User: The target is an acyltransferase from Bacteroidota.

Target sequence: MIINKAIHYYSSYNINDFIRKCIFKLLQLKSTYTTRFFKKIYYFKNSHIILGRNVRTEGFTPHIQVGNKTNIYDNCIFVISSHNAKLSIGVHCVLSYGVLVACHEEISIGDNVLIGEYSSIRDTTHNYSDLSVPMMFSGDSSKKISIHSDVWIGRGCIILPGTTIQKGAVIGANSVVSGNIESYGIYAGSPARLIKKRSEQK

Starting minibinder: MSKFEKKILEEIDKIYRELEQLFEDIDNGKLSKKEAEKKLEDLVDRAFKLNDEAFYASDEENKEFDKKFYKALFLLMVIVYMIDKM

Predicted complex (target, then binder):
């Protein structure tokens, strides 16, 4: 009944104009919850996540896929530097305070992944081998990053382009990570090296 | 279904009924623009806050909540247009 009356009211407008006006008015209310909801939908395509304060996206139109129950804490930054970039984050992840994810080509993060504060996940680097050109003008290279499910990345880690972190791995705080990180391995250091497997006793 | 999940579904139903009443009150000329705006602001804040709280519900209950929430959001958007024309 009310829905039929409601349809009558909007039928006198172009649907896009109706939607734009409504969203604009809702955002003018300056409710934290309203702003957070539309940010979740627009940037992350999922209202079933927690999004902290001052979470930013930069670059191209952000089509970031994030699974249900993932928690993105305050000050996380997402940089999408290509219109073809593919960034996906699974369900039940935690990206703690100030995590940076910079995606040019592809970064995939599985389910139940914990990423400690101020860690950096970046699939690009500047080229540097042509000594005749300043590095600023030498262009960039990218290489896919894959972080499998049940991974724990400690605080302050740097995940380099081309890194694969296999299921169940643990990365100790302040590590620099490249290459293939074995399933259920505990790695640490700069550069990160295998210390032991998760099921081992000391 | 947990007690928490039952509560969030009941609260979105309550918010929807309040939106229906606001629609009728505006349609029947019972409210000034300022009165309608104030009532809408309260309902908007409550609805979107509840959506954040639904984070803690199971995936199954989130689907049911979503159906109710987007139905409420549609009516809320219509009320925005009604008030804009006042």
């Amino acid at each position: 009944m009310i829905i039929n009356k409601a349809i009558h009211y909007y039928s006198s407008y172009n649907i896009n104009d109706f939607i734009r006006k409504c969203i604009f008015k809702l955002l003018q209310l300056k409710s934290t919850y309203t702003t957070r909801f539309f940010k979740k939908i627009y940037y992350f395509k999922n209202s079933h996540i927690i999004l902290g304060r001052n979470v930013r996206t930069e670059g191209f139109t952000p089509h970031i896929q994030v699974g249900n129950k993932t928690n993105i804490y305050d000050n996380c930054i997402f940089v999408i530097s290509s219109h073809n970039a593919k960034l996906s984050i699974g369900v039940h992840c935690v990206l703690s305070y100030g995590v940076l994810v910079a995606c040019h080509e592809e970064i995939s993060i599985g389910d139940n992944v914990l990423i400690g504060e101020y860690s950096s996940i970046r699939d690009t680097t500047h080229n540097y081998s042509d000594l005749s050109v300043p590095m600023m003008f030498s262009g960039d290279s990218s290489k896919k990053i894959s972080i499998h499910s049940d991974v724990w990345i400690g605080r302050g880690c740097i995940i380099l382009p081309g890194t694969t972190i296999q299921k169940g791995a643990v990365i100790g705080a302040n590590s620099v990570v490249s290459g293939n990180i074995e399933s259920y391995g505990i790695y640490a250091g700069s550069p990160a090296r295998l210390i032991k497997k998760r099921s081992e006793q000391k | 279904m947990s007690k928490f999940e039952k509560k969030i579904l009941e609260e979105i139903d309550k918010i929807y009924r309040e939106l229906e009443q606001l629609f009728e009150d505006i349609d029947n000329g019972k409210l000034s623009k300022k009165e309608a705006e104030k009532k809408l602001e309260d309902l908007v804040d409550r609805a979107f806050k509840l959506n954040d709280e639904a984070f803690y519900a199971s995936d199954e209950e989130n689907k049911e909540f979503d159906k109710k929430f987007y139905k409420a959001l549609f009516l809320l958007m219509v009320i925005v247009y009604m008030i804009d024309k006042m």

Every structure and outcome here reflects a computer prediction of the interface rather than a laboratory measurement.

What does E20Y+N62D+F74K do to the binder in round one?

Expert: It is predicted to be damaging, so the starting design remains the baseline. Originally, E20 touches target I2, N62 meets target H48, and F74 lies against target I3, A6 and Y10. The variant cannot be placed reliably. Lysine may suit that largely nonpolar patch poorly, but the three effects cannot be separated.

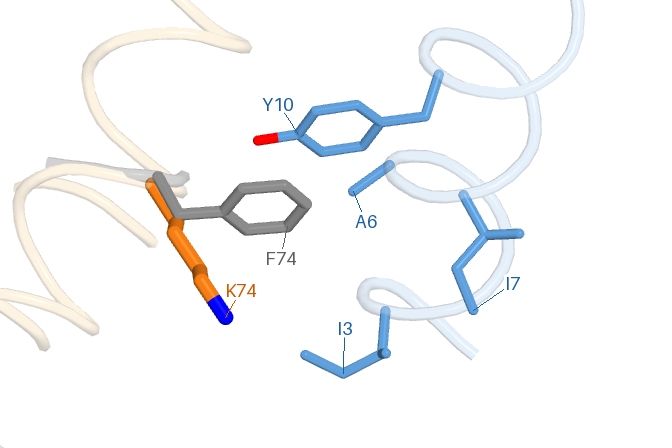
F74K near target I3, A6, I7 and Y10, with the old side chain gray, the new one orange and target residues blue. Here and below, any dashes link polar atoms that lie close in one sampled model; the text follows the consensus of the predictions, so the two can differ.

User: How does Y81H fare, in helix 3?

Expert: Predicted affinity is higher, and this becomes the baseline. Tyrosine rests against target Y13, F18 and C22. Histidine gives up C22 but reaches target Y9 and hydrogen-bonds to its backbone. A smaller, polar ring seems to fit this aromatic cluster better.

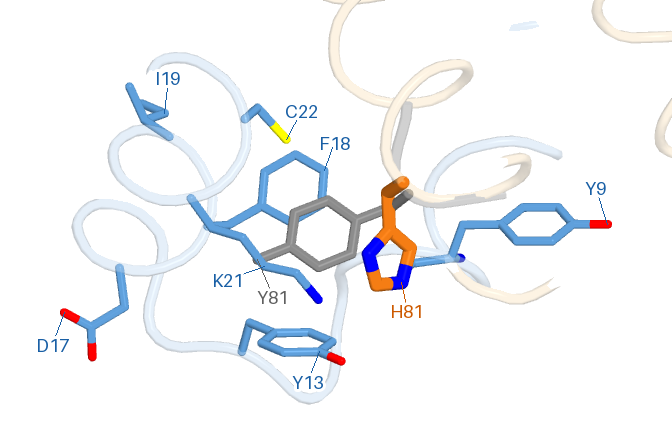
Y81H with target Y9, Y13, F18 and C22.

User: What about D27H+A57K+V80E?

Expert: Predicted affinity is far lower, and no dependable binding arrangement emerges. In the baseline, D27 bonds with target K5 and Y9, the backbone of loop residue A57 bonds to target K69, and V80 touches target K25 and L26. Removing a salt bridge or putting charge beside a leucine could each contribute.

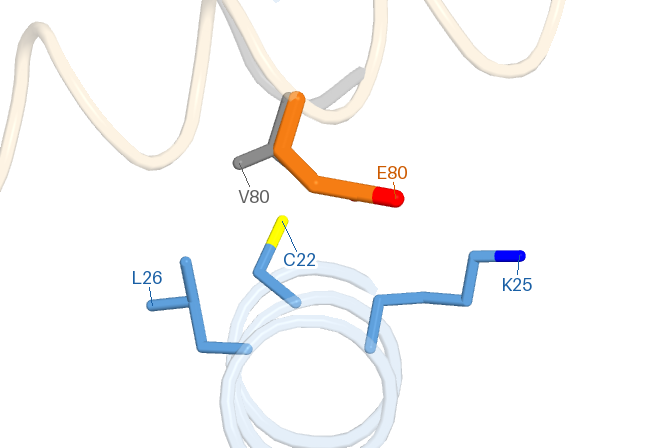
V80E beside target C22, K25 and L26.

User: And N51D, in helix 2?

Expert: That substitution is predicted to be damaging. Both side chains touch target F37, so the contacts do not explain it. Possibly a negative charge is unwelcome against that ring.

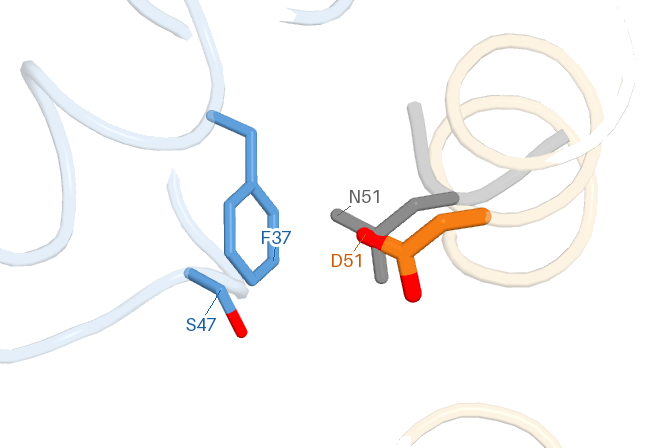
N51D near target F37 and S47.

User: What happens with F48S?

Expert: Predicted affinity is lower. This helix 2 phenylalanine nestles among target Y33, T34, F37 and F38, while serine retains only Y33 and F37. Binder Y70 also loses target F37. The hydrophobic patch probably needs a bulky partner.

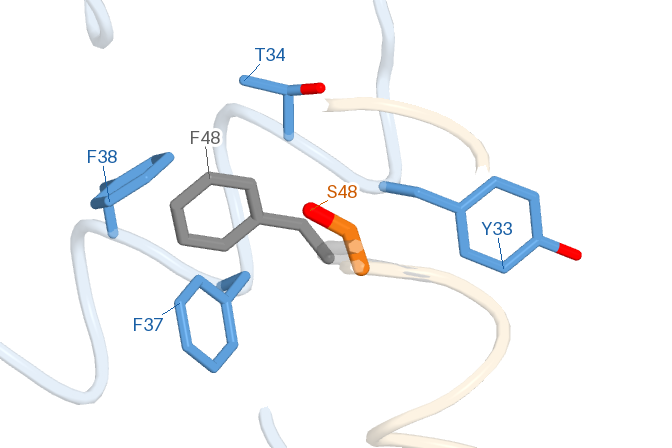
F48S among target Y33, T34, F37 and F38.

User: How about D52V?

Expert: It is predicted to be tolerated, with no real change, so the baseline stays. Valine trades aspartate's salt bridge to target K40 for contact with target Y33. The nonpolar contact may offset the lost charge pair.

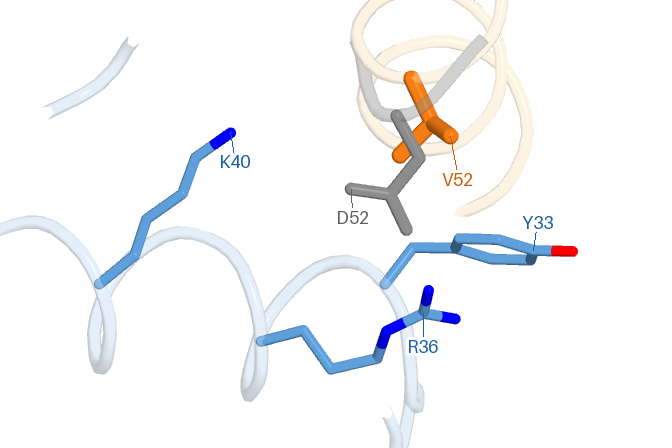
D52V with target Y33, R36 and K40.

User: What does N51H do?

Expert: It is predicted to be advantageous and joins Y81H in the baseline. Histidine keeps asparagine's contact with target F37 and extends to target S47. A mostly uncharged, polar ring plausibly suits a spot between an aromatic and a hydroxyl, which also fits aspartate's poorer showing.

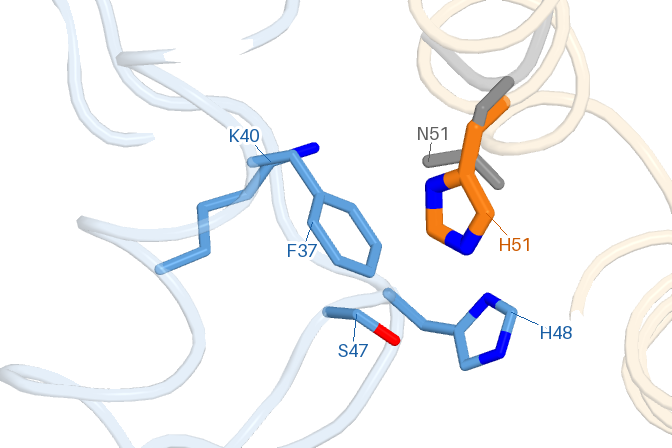
N51H near target F37, K40, S47 and H48.

User: And D45E, in the same helix?

Expert: Predicted affinity is essentially unchanged, and D45 stays. Either acid hydrogen-bonds to target S31. The longer glutamate also touches target Y33, without evident benefit.

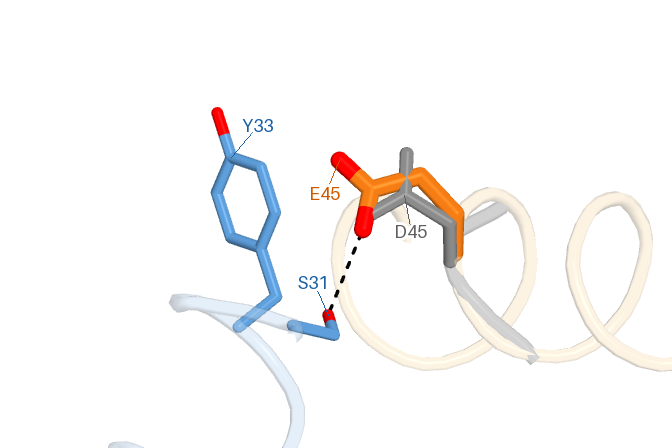
D45E beside target S31 and Y33.

User: What comes of F23E+D52I+H81V?

Expert: The combination is predicted to be severely damaging, leaving the binder's placement uncertain. In the baseline, F23 on helix 1 covers target I2, K5, A6 and Y9, D52 pairs with target R36 and K40, and H81 bonds to the target's Y9 backbone. Since valine is tolerated at 52, the other substitutions are likelier causes, though neither is isolated.

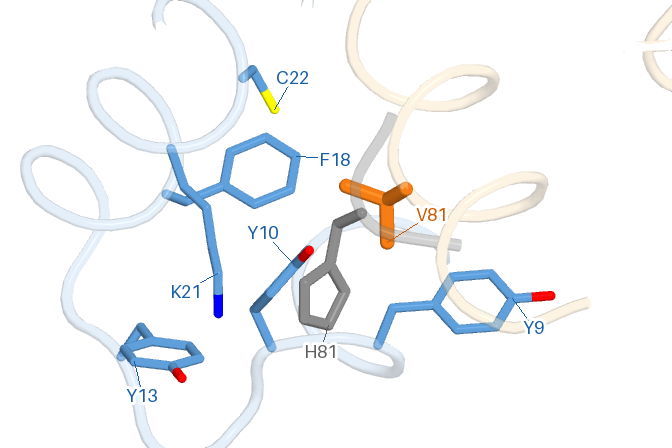
H81V near target Y9, Y13, F18 and C22.

User: What about E20V+F74Q+M82I?

Expert: Predicted affinity is much lower. V20 only grazes target I2, which E20 contacts. Position 74 shifts from target Y10 and I15 to I3, and position 82 from target Y9 to Y10. Binder F23 also loses target K5 and Y9, suggesting a wider disturbance along this target helix, with no single substitution clearly responsible.

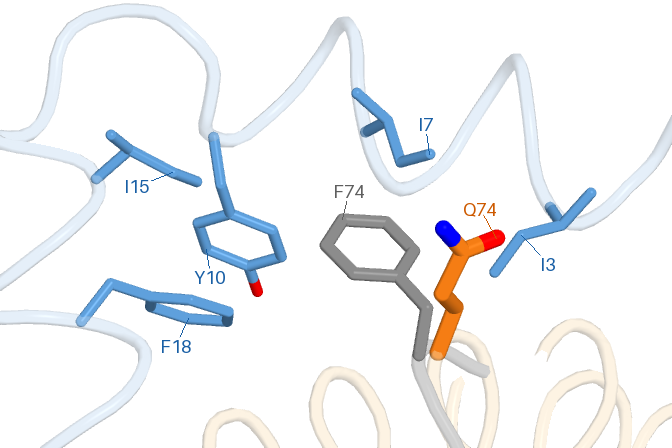
F74Q near target I3, Y10 and I15.

User: How does L76I do?

Expert: It is predicted to be damaging. Isoleucine touches target L26, whereas leucine has no consistent target contact in this baseline, but binder F74 loses target I15. The contacts give no clear explanation; isoleucine's branching near the backbone may sit less well in helix 3.

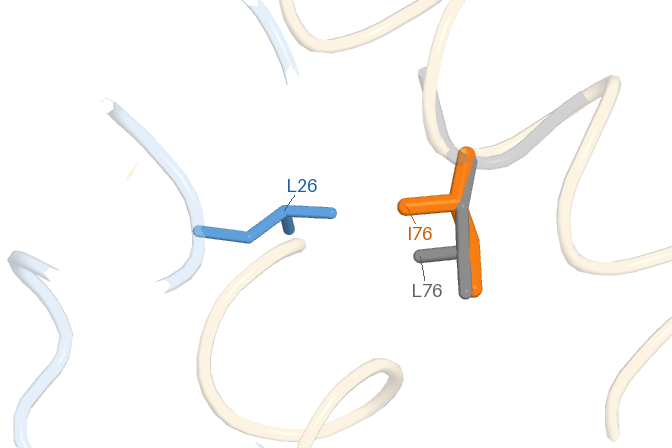
L76I beside target L26.

User: And L50A?

Expert: Predicted affinity is lower. Neither residue at this helix 2 position consistently touches the target, yet binder N62 loses target H48 and binder F74 shifts from target I15 to I3. Leucine may support the fold that positions them.

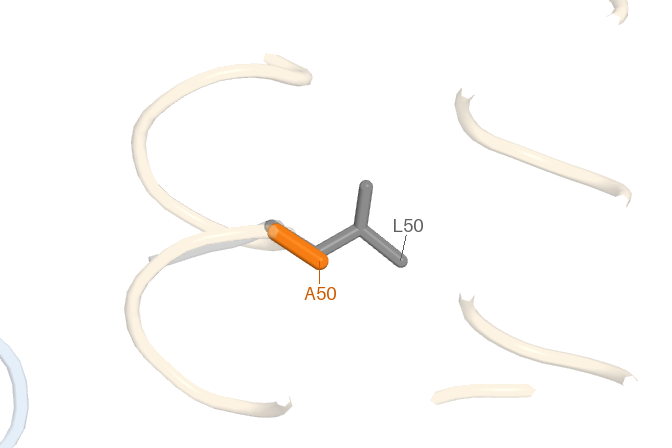
L50A, with no target residue close enough to be drawn.

User: What does the round with F74L show?

Expert: Leucine is predicted to be damaging here. Phenylalanine reaches target Y10 and I15, while leucine holds no lasting contact. Hydrophobicity alone seems insufficient, and the ring's reach probably matters. The lysine and glutamine combinations are consistent with that.

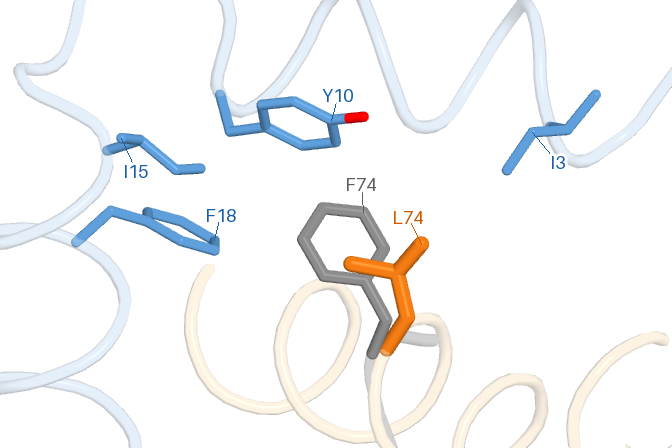
F74L near target I3, Y10, I15 and F18.

User: How about D52E+F55T+N62I?

Expert: Together they are predicted to be strongly advantageous, and all three enter the baseline. E52 keeps the salt bridges to target R36 and K40 and adds target Y33. F55 lies along target I49, I50, K69 and T70, whereas T55 hydrogen-bonds to target H48. I62, like asparagine, touches that histidine.

Binder H51 also gains hydrogen bonds to target S47 and H48, although binder H81 loses its backbone bond. A polar network around this target loop may explain the gain, but no substitution can be credited alone.

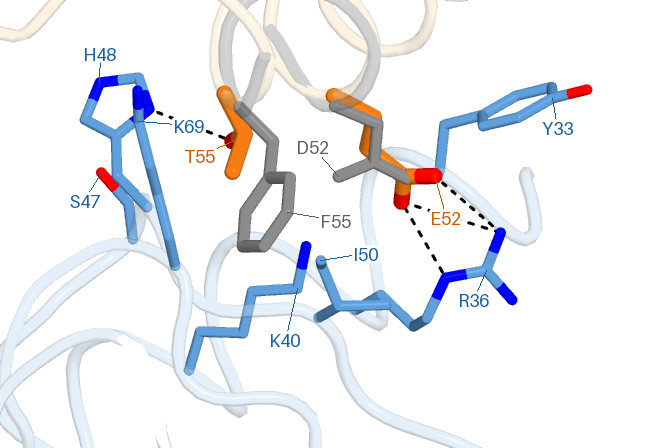
F55T+D52E with target Y33, R36, K40, S47 and H48.

User: What does A54T do?

Expert: Predicted affinity is lower. Alanine only skims target H48 and threonine hydrogen-bonds to it, but binder H51 and T55 both lose their bonds to that histidine. The new hydroxyl appears to displace a better arrangement.

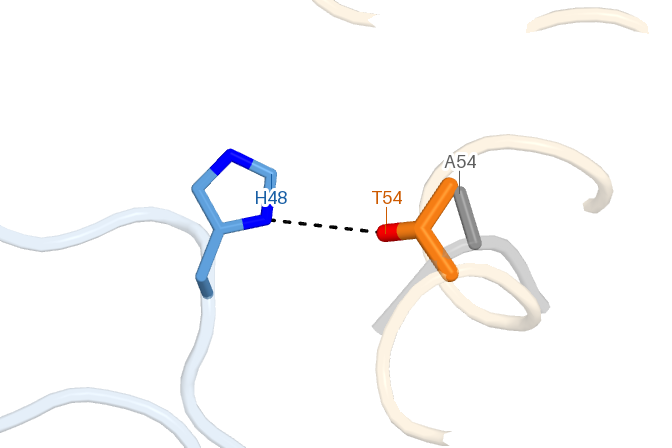
A54T beside target H48.

User: And M77H, in helix 3?

Expert: This substitution is predicted to be damaging. Methionine fits among target F18, I19, C22 and I23. Histidine loses I23, and binder F48 loses target F38. A polar ring is probably a poor match for this greasy pocket.

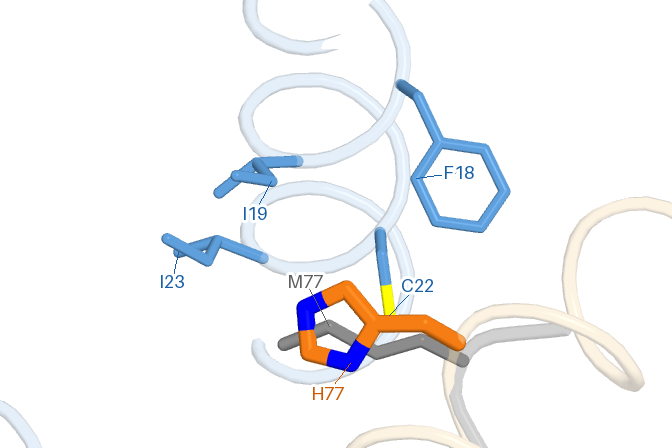
M77H among target F18, I19, C22 and I23.

User: What about D45E+M77F+K85E?

Expert: The set is predicted to be tolerated, about level with the baseline, and is not carried forward. E45 keeps target S31 and Y33. F77 remains in the pocket, exchanging target I19 for L26 and F38, while E85 loses lysine's hydrogen bond to target Y13. The pocket seems to accept a nonpolar ring, though gains and losses could be cancelling.

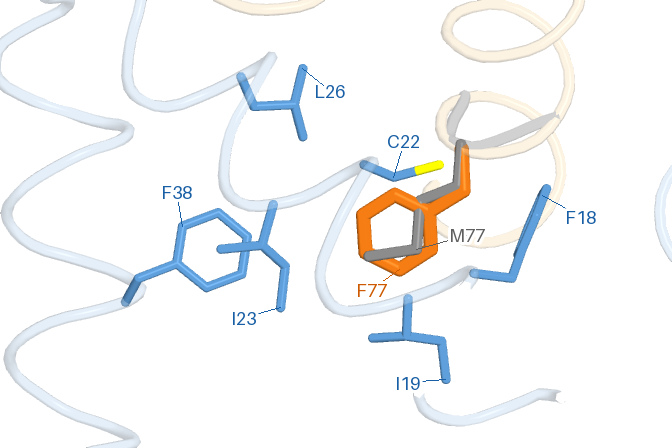
M77F with target F18, I19, C22, I23, L26 and F38.

User: How does K49S+E52M+L76G fare?

Expert: Predicted affinity is far lower. Positions 49 and 52 still touch target Y33, but methionine cannot form the salt bridges to target R36 and K40. G76 loses leucine's contact with target L26, as does binder V44. Glycine may also loosen helix 3, and with valine tolerated at 52 earlier, lost charge need not be the main cause.

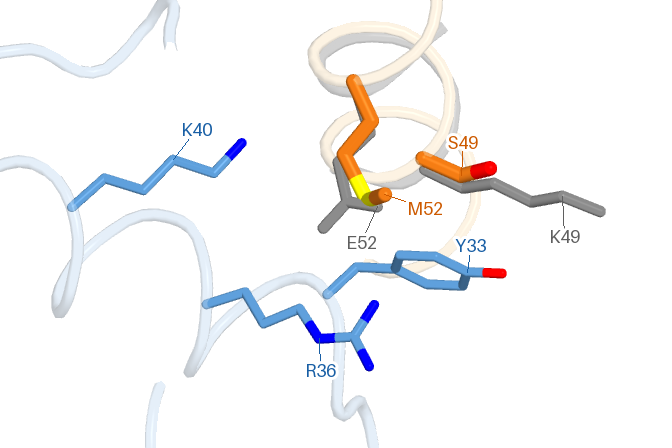
E52M+K49S near target Y33, R36 and K40.

User: Which design is best overall?

Expert: The one carrying N51H+D52E+F55T+N62I+Y81H. Its predicted affinity is far higher than the starting design's, and its interface is modelled confidently.

Final sequence: MSKFEKKILEEIDKIYRELEQLFEDIDNGKLSKKEAEKKLEDLVDRAFKLHEEATYASDEEIKEFDKKFYKALFLLMVIVHMIDKM

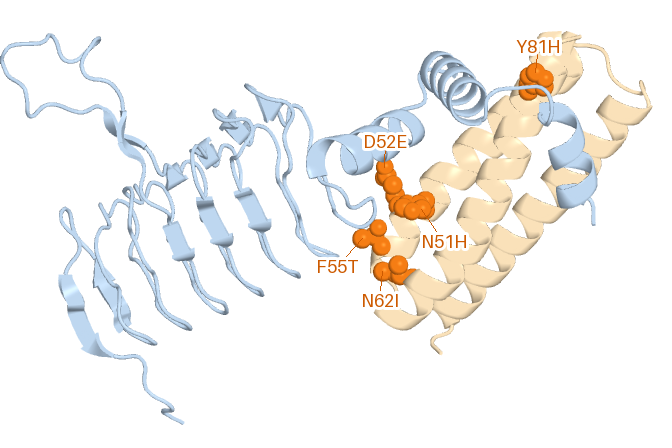
The whole final complex, with the target pale blue, the binder pale orange and side chains that differ from the start as orange spheres.

User: What does this target want from a binder?

Expert: The predictions favor large nonpolar side chains against its helices: binder F48 on target Y33, T34, F37 and F38, F74 near target Y10, and methionine or perhaps phenylalanine at 77 beside target F18 and C22. Binder F23 covers target I2, A6 and Y9, though it is never changed alone.

Around that core, they favor histidine at 81 by target Y13 and F18, and at 51 between target F37 and S47. Binder T55 and I62 at target H48, with E52 facing target R36 and K40, are favored as a group. Either acid serves at 45 for target S31.

They disfavor shrinking binder F48, F74 or L50, replacing L76 with isoleucine, putting an acid at 51 or a polar ring at 77, and adding a hydroxyl at 54 that competes for target H48.